A patch of helices and loops that mixes acidic side chains with oily and aromatic ones poses a chemical problem: a binder has to cover the greasy parts without burying charges unpaired. Here the patch belongs to a TfoX N-terminal domain-containing protein from Pseudovibrio, and the binder is a nanobody. Every structure and binding effect described below is computed, not measured.

Target sequence: MMTDSLSGRALKSLQSLSGVRTRKMFGGTGIFHSAVMFGLISDNKLYFRTGATNVAHYLKQGQTPYIHSCFGTYFALPYYSVPIFVQLDEGTLAEWAEKAMDVSKQPSQSSRKYFAKWTEFNVRPTYQV

Starting nanobody: DVQLVESGGGLVQAGGSLRLSCAASGFTFSSYNMYWGRQAPGKGREWVSGITSDGSFTAYASSVKGRFTISRDNAKNTLYLQMNNLKPEDTALYYCVKPQRPPGSRPSRLNYEDYWGQGTQVTVSS

This is the structural model for those sequences.
């Protein structure tokens, strides 16, 4: 099933990149490089970490942020959906992934703290802020 | 010179079907992934569907999955989009899209200049 979906095919391609690992999360799959999350799959959609240096490329392609619900409140995470044309091409996918890895390593202090809390929530039964 | 000529659009009632075609020339069609994009009035362009160069894998936007089918005929250099159970929100100018580079090559930048055809109008009346 996952290997027959666009996101599953993309994930298989990403796992061939050095240092990429996955971790099941509540509601999806986290995609990590050197213990830093740079992507996620939720509801069969692939998202990559975005920031000032790459978000414009996603907006140009009509992509939207991942919306997370926590305690009945909705939050837009700095992860944007990955375009179809990126996911169908291993070379393009690798380039977009490596940029997301770079961005994930240089977040603001508050951004890193939020992502750490989010990942703890999604891989554990309960999470307290 | 890359040329992409779309055809098969028209006016159709909701629930109806259309089959779009894209005649491609000026490049080795079988070496490229191919895509359909669309642009509704007053909105930005969006990706609709894609197909790998050998036709082995297809992908769809969630809004059209289960209703649209992309296919290609590499012997005829033609890309197709079968659109079933059409809805008014499918009303748009539909474009055949060729990526700048063949699959597998690593681009040096995230900025891509794809080739878009002139488009074929699809209008779905309620």
């Amino acid at each position: 099933m996952m290997t027959d979906s666009l996101s599953g095919r993309a994930l298989k391609s990403l796992q061939s990149l050095s240092g990429v690992r996955t971790r099941k999360m509540f509601g999806g799959t986290g995609i990590f490089h050197s213990a830093v999350m740079f992507g996620l799959i939720s509801d069969n959609k692939l998202y990559f970490r975005t920031g000032a240096t790459n978000v414009a490329h996603y907006l140009k392609q009509g992509q939207t942020p991942y919306i997370h619900s926590c305690f009945g409140t909705y939050f837009a995470l700095p992860y944007y959906s990955v375009p179809i044309f990126v996911q169908l091409d291993e070379g393009t996918l690798a380039e977009w992934a490596e940029k997301a890895m770079d961005v994930s390593k240089q977040p603001s202090q508050s951004s890193r703290k939020y992502f750490a809390k989010w990942t703890e929530f999604n891989v554990r039964p309960t999470y307290q802020v | 010179d890359v040329q992409l000529v779309e055809s098969g659009g028209g006016l159709v009632q909701a629930g109806g079907s259309l089959r779009l075609s894209c005649a491609a020339s000026g490049f080795t069609f079988s070496s490229y992934n191919m895509y359909w994009g669309r642009q509704a009035p007053g909105k930005g362009r969006e990706w609709v569907s894609g197909i790998t160069s050998d036709g082995s894998f297809t992908a769809y936007a969630s809004s059209v999955k289960g209703r649209f089918t992309i296919s290609r005929d590499n012997a005829k250099n033609t890309l197709y989009l079968q659109m079933n159970n059409l809805k008014p929100e499918d009303t748009a100018l539909y474009y055949c899209v060729k990526p700048q580079r063949p699959p597998g090559s690593r681009p040096s930048r995230l900025n891509y200049e794809d080739y878009w055809g002139q488009g074929t109008q699809v209008t779905v009346s309620s």

Numbering runs sequentially along each chain, with no antibody scheme. Mutated residues are always the binder's, and those they touch are the target's. Each round challenges the incumbent, the best design so far.

## Round 1: positions 106, 107 and 110

In the binder's CDR3 loop, Arg106 forms a salt bridge with Glu98, Pro107 rests on Thr92 and Glu95, and Leu110 lies against His57, Glu95, Trp96 and Lys99. Do glutamate, phenylalanine and isoleucine in their respective places raise affinity?

No, predicted affinity falls. Glu106 loses contact, Phe107 keeps only Glu95, and Ile110 shifts to Phe85 and Thr92. Putting an acid near Glu98 plausibly contributes.

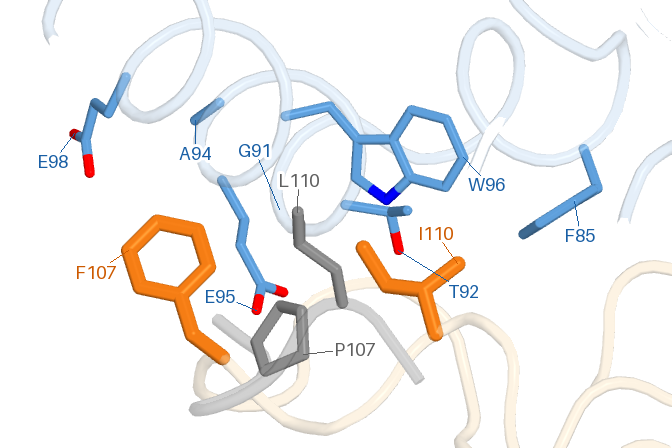
Phe107 and Ile110 near target Phe85, Thr92 and Glu95, with old side chains gray, new ones orange and target residues blue. Here and below, any dashes link polar atoms that lie close in one sampled model; some don't hold up in repeat predictions, and the text doesn't count them.

## Round 2: position 102

Pro102 in CDR3 only grazes Asp89. Is binding better with arginine in its place?

It is predicted to be worse. Arginine also just grazes Asp89, and although binder Asn111 gains contact with His57, the new charge finds no partner. Proline may help shape the loop.

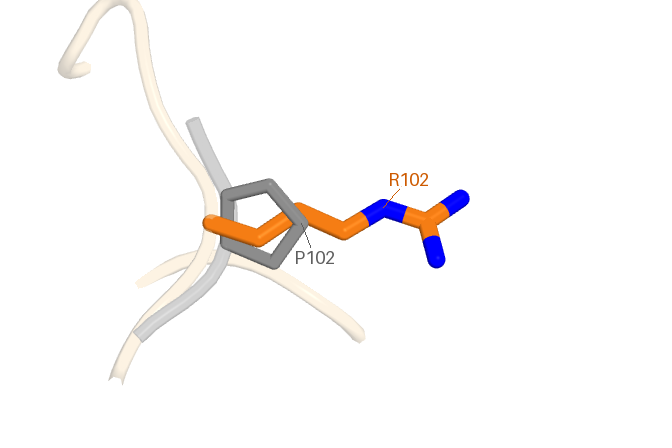
Arginine in place of Pro102, with no target residue close enough to draw.

## Round 3: position 103

Neighboring Pro103 also brushes Asp89. Would arginine in its place be a gain or a loss?

A predicted gain, and Arg103 joins the incumbent. It forms a salt bridge with Glu90, which apparently outweighs sitting near the target's positive Arg9. Binder Arg106 also settles against Glu95, and Leu110 against Asn54.

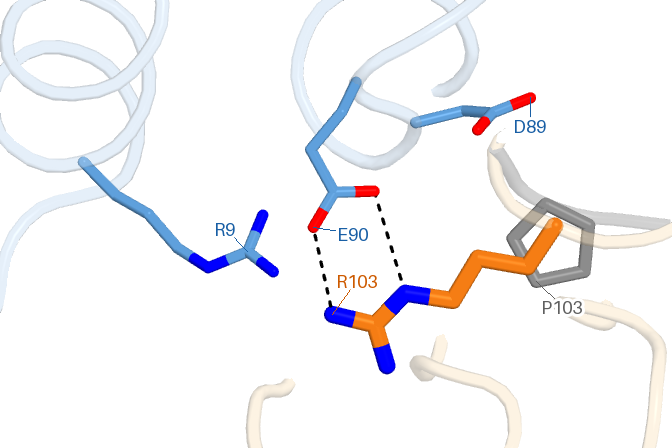
Arginine in place of Pro103, with target Arg9, Asp89 and Glu90.

## Round 4: positions 106, 109 and 112

Arg106 now pairs with Glu95 and Glu98, Arg109 skims Glu95, and Tyr112 leans on Phe85. Do serine, glutamate and aspartate in their respective places improve on the incumbent?

No, they are a large predicted step backward, with no reliable bound arrangement. Removing positive charges and adding negative ones probably suits this acidic surface poorly.

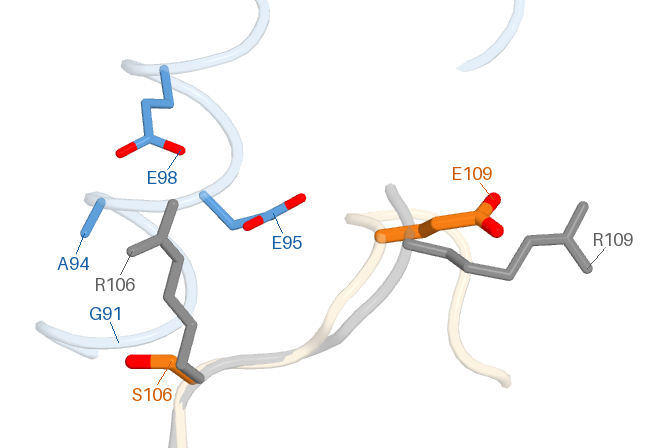
Ser106 and Glu109 laid onto the earlier pose, near target Glu95 and Glu98.

## Round 5: position 102

With Arg103 present, Pro102 has no lasting target contact. What does arginine in its place do to affinity?

Predicted affinity drops sharply. Arg102 hardly reaches Asp89, while binder Arg106 loses Ala94 and Glu95, suggesting a disturbance that travels along the loop.

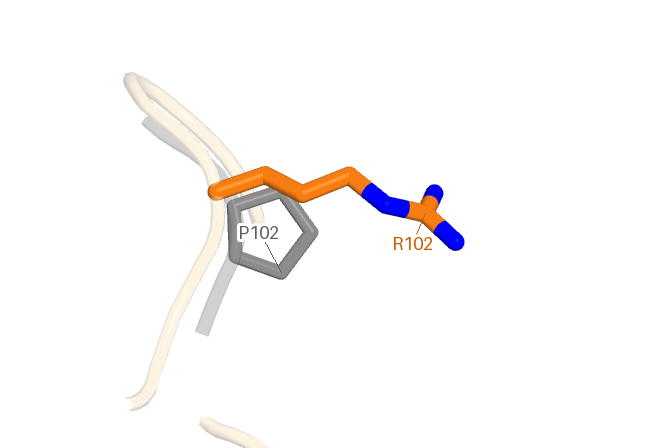
Arginine in place of Pro102, with no target residue within drawing range.

## Round 6: positions 104, 108 and 109

Gly104 hydrogen-bonds to Asp89 through its backbone, while Ser108 and Arg109 skim Glu95. Do arginine, glycine and lysine in their respective places raise affinity?

No, predicted affinity falls steeply. The model cannot place this variant convincingly, and the blame cannot be pinned on one mutation.

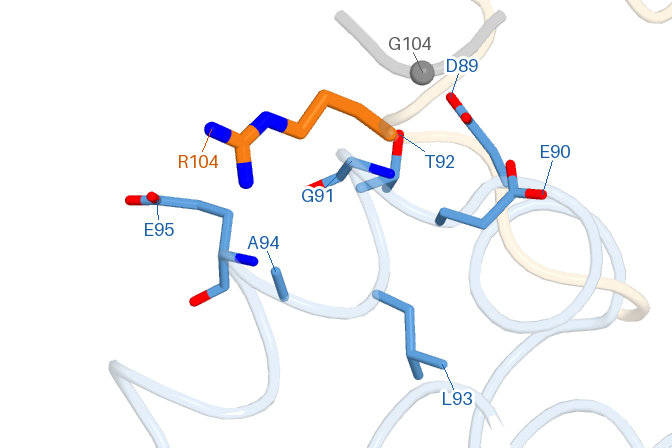
Arginine in place of Gly104, laid onto the earlier pose near target Asp89, Glu90 and Gly91.

## Round 7: position 104

Is binding better with just leucine in place of Gly104, the backbone partner of Asp89?

It is predicted to be far worse, with no dependable docking. A bulky, oily side chain may fit badly beside the target's acidic Asp89 and Glu90.

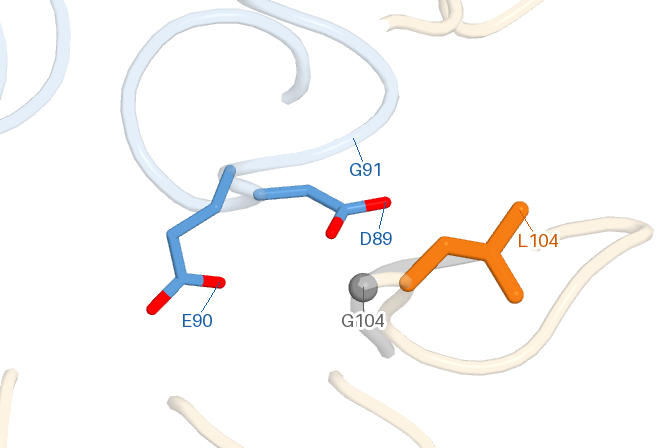
Leucine in place of Gly104, laid onto the earlier pose beside target Asp89, Glu90 and Gly91.

## Round 8: position 104

Would arginine alone in place of Gly104, still bonded to Asp89, be a gain or a loss?

A large predicted loss. Arg104 keeps the backbone bond and pairs with Glu90, and binder Tyr112 picks up Trp96, but Arg106 loses Ala94 and Glu95. The new salt bridge may come at the expense of the loop's fit.

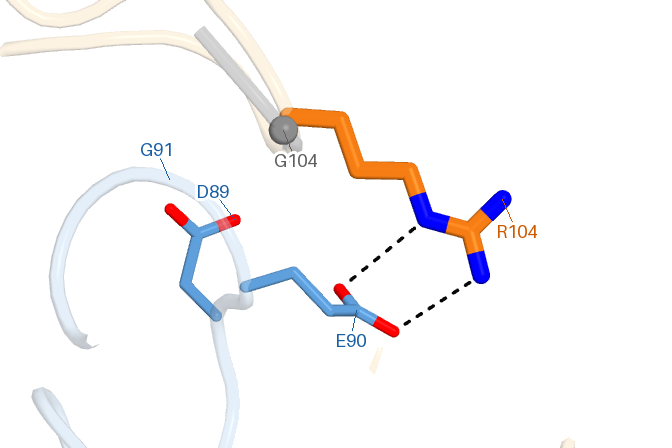
Arginine in place of Gly104, with target Asp89, Glu90 and Gly91.

## Round 9: positions 52, 57 and 107

In CDR2, Thr52 brushes Arg9 and Leu88, and Phe57 covers Asp4, Ser5, Leu6, Arg9 and Leu88. CDR3's Pro107 rests on Thr92 and Glu95. Do alanine, glycine and tyrosine in their respective places improve on the incumbent?

No, the prediction is a long step backward. Tyr107 makes a backbone hydrogen bond to Glu95, but Ala52 loses contact, Gly57 scarcely touches the target, and Arg106 leaves Glu95. Removing the broad aromatic cover is a likely cost.

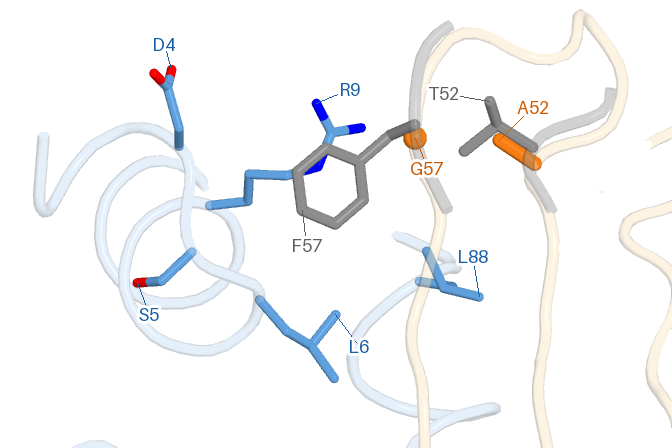
Gly57 and Ala52, with target Asp4, Ser5, Leu6, Arg9 and Leu88.

## Round 10: positions 105, 111 and 112

Ser105 grazes Asp89, Gly91 and Thr92, Asn111 hydrogen-bonds to His57, and Tyr112 leans on Phe85. How do threonine, serine and lysine in their respective places affect affinity?

Predicted affinity decreases. Thr105 behaves like serine, but Ser111 and Lys112 lose their partners. Binder Arg106 also lets go of Glu95, and Pro107 of Thr92, so the damage is probably spread out.

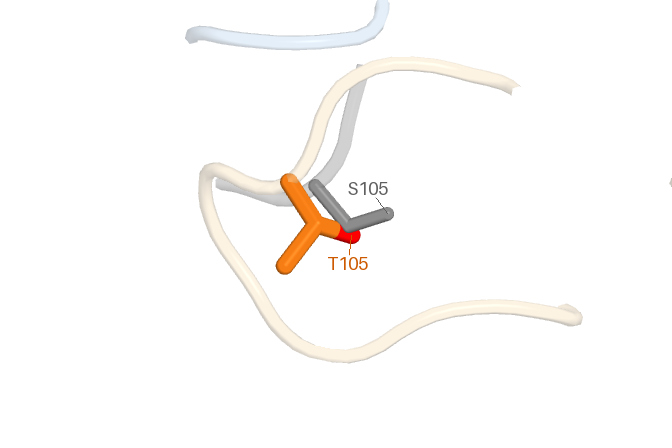
Threonine in place of Ser105, with no target residue near enough to show.

## Round 11: positions 107, 112 and 114

Pro107 touches Thr92 and Glu95, Tyr112 touches Phe85, and Asp114 has no stable contact. Do asparagine in place of both Pro107 and Tyr112, and leucine in place of Asp114, raise affinity?

Yes, predicted affinity improves, and all three enter the incumbent. Asn107 bonds to Glu95 through its backbone, while Asn112 and Leu114 both meet Phe85. Binder Arg106 gives up its Glu95 salt bridge, and Leu110 leaves Asn54. Trading an idle acid for hydrophobic contact plausibly helps, though no mutation is isolated.

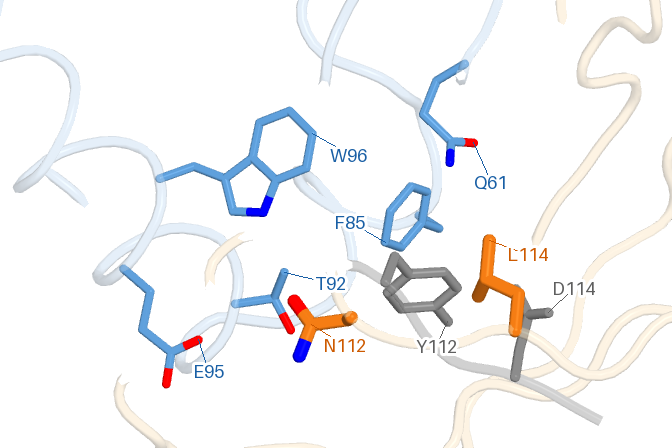
Asn112 and Leu114, with target Gln61, Phe85, Thr92 and Trp96.

## Round 12: positions 51, 104 and 106

Ile51 in CDR2 brushes Leu88, Gly104 bonds to Asp89, and Arg106 pairs with Glu98. Is binding better with valine, asparagine and tyrosine in their respective places?

It is predicted to be worse. Val51 changes little and Asn104 adds a hydrogen bond to Glu90's backbone, but Tyr106 only skims Gly91 and Glu95, and binder Arg103 parts from Glu90. The lost salt bridges probably dominate.

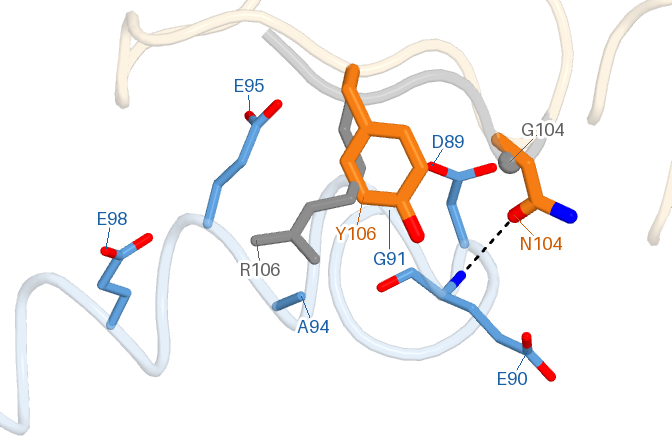
Tyr106 and Asn104, with target Asp89, Glu90, Glu95 and Glu98.

## Round 13: positions 102, 110 and 112

Pro102 grazes Asp89, Leu110 lies against His57, Trp96 and Lys99, and Asn112 meets Phe85. Would arginine, serine and tyrosine in their respective places be a gain or a loss?

A heavy predicted loss, with no credible bound arrangement. Small, polar serine seems a poor substitute for leucine against those large side chains.

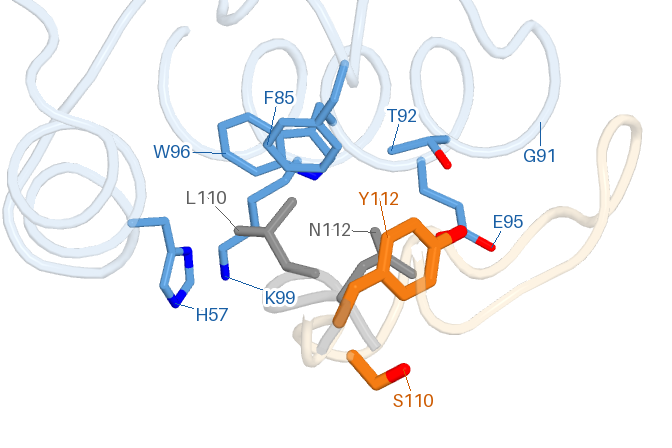
Tyr112 and Ser110 laid onto the earlier pose, near target His57, Phe85, Trp96 and Lys99.

## Round 14: positions 102, 107 and 112

Pro102 grazes Asp89, Asn107 bonds to Glu95, and Asn112 meets Phe85. Do arginine, proline and tyrosine in their respective places improve on the incumbent?

No, the prediction is roughly equal, so the incumbent stays. Tyr112 covers Phe85 and Thr92, while Arg102 and Pro107 lack lasting contacts and binder Arg103 loses Glu90. The contacts do not explain why Arg102 is tolerated here. Since this variant shares Arg102 and Tyr112 with the previous one, suspicion for that loss falls on Ser110.

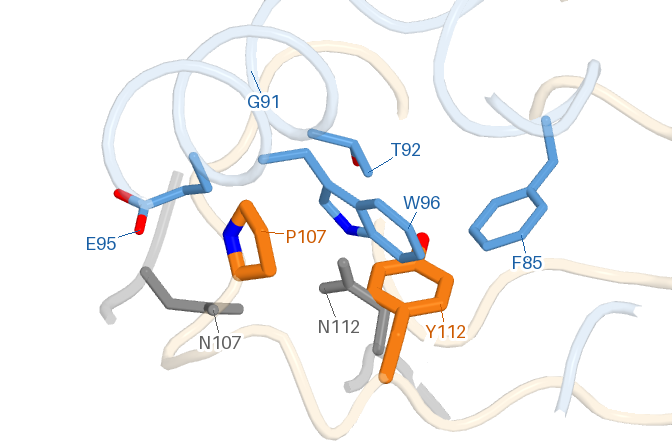
Tyr112 and Pro107, with target Phe85, Thr92, Glu95 and Trp96.

## Round 15: position 104

In this incumbent, how does leucine in place of Gly104, Asp89's partner, affect affinity?

Predicted affinity decreases greatly. Leu104 makes no lasting contact, the salt bridges from binder Arg103 and Arg106 break, and binder Ala59 leaves Leu88. Leucine seems to unseat the loop.

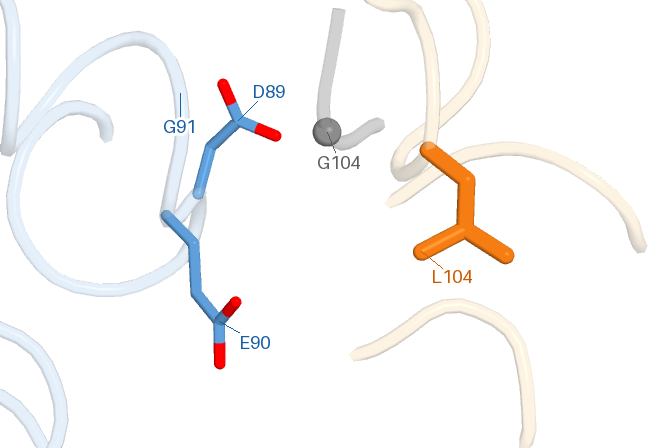
Leucine in place of Gly104, beside target Asp89, Glu90 and Gly91.

## Round 16: position 104

Does arginine in place of Gly104, with its backbone bond to Asp89, raise this incumbent's affinity?

No, predicted affinity is about unchanged. Arg104 merely brushes Asp89 and Gly91. The same mutation was costly in round 8, so its effect seems to depend on the surrounding loop.

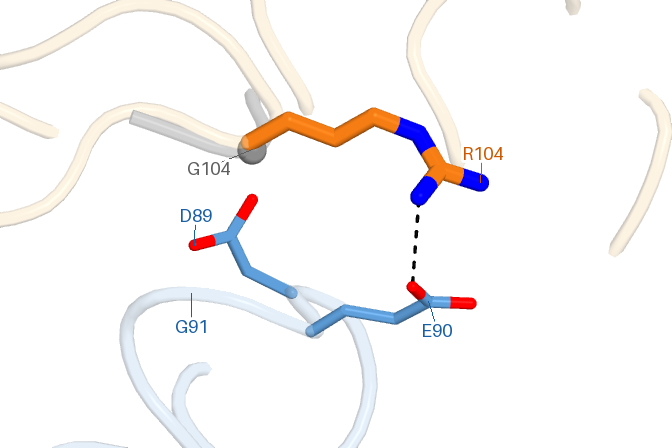
Arginine in place of Gly104, near target Asp89, Glu90 and Gly91.

## What the target wants

The best design comes from round 11 and carries Arg103, Asn107, Asn112 and Leu114. It is predicted to bind better than the start, with a confidently modelled interface.

Final nanobody: DVQLVESGGGLVQAGGSLRLSCAASGFTFSSYNMYWGRQAPGKGREWVSGITSDGSFTAYASSVKGRFTISRDNAKNTLYLQMNNLKPEDTALYYCVKPQRPRGSRNSRLNNELYWGQGTQVTVSS

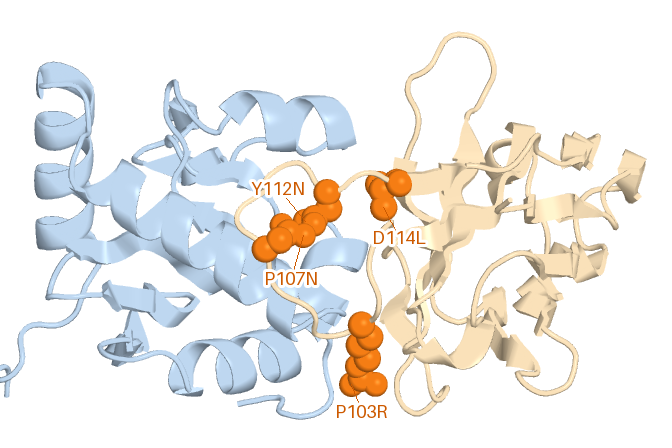
The final complex, with the target pale blue, the binder pale orange and side chains that differ from the start as orange spheres.

The predictions favor arginines at binder positions 103 and 106, reaching the target's Glu90 and Glu98. They also favor hydrophobic cover: Phe57 over Leu6 and Leu88, Leu110 against Trp96, and probably Leu114 on Phe85, where position 112 can be asparagine or tyrosine. Binder Asn33, Tyr35 and Trp47, never mutated, add hydrogen bonds to the backbones of Leu88 and Phe85 and to Gln61, respectively.

Glycine remains the safest choice at 104, and proline at 102, since arginine at either never brings a predicted gain. The predictions argue against leucine at 104, acids facing the target's glutamates, and shrinking Phe57 or Leu110, although those last lessons rest on combined mutations.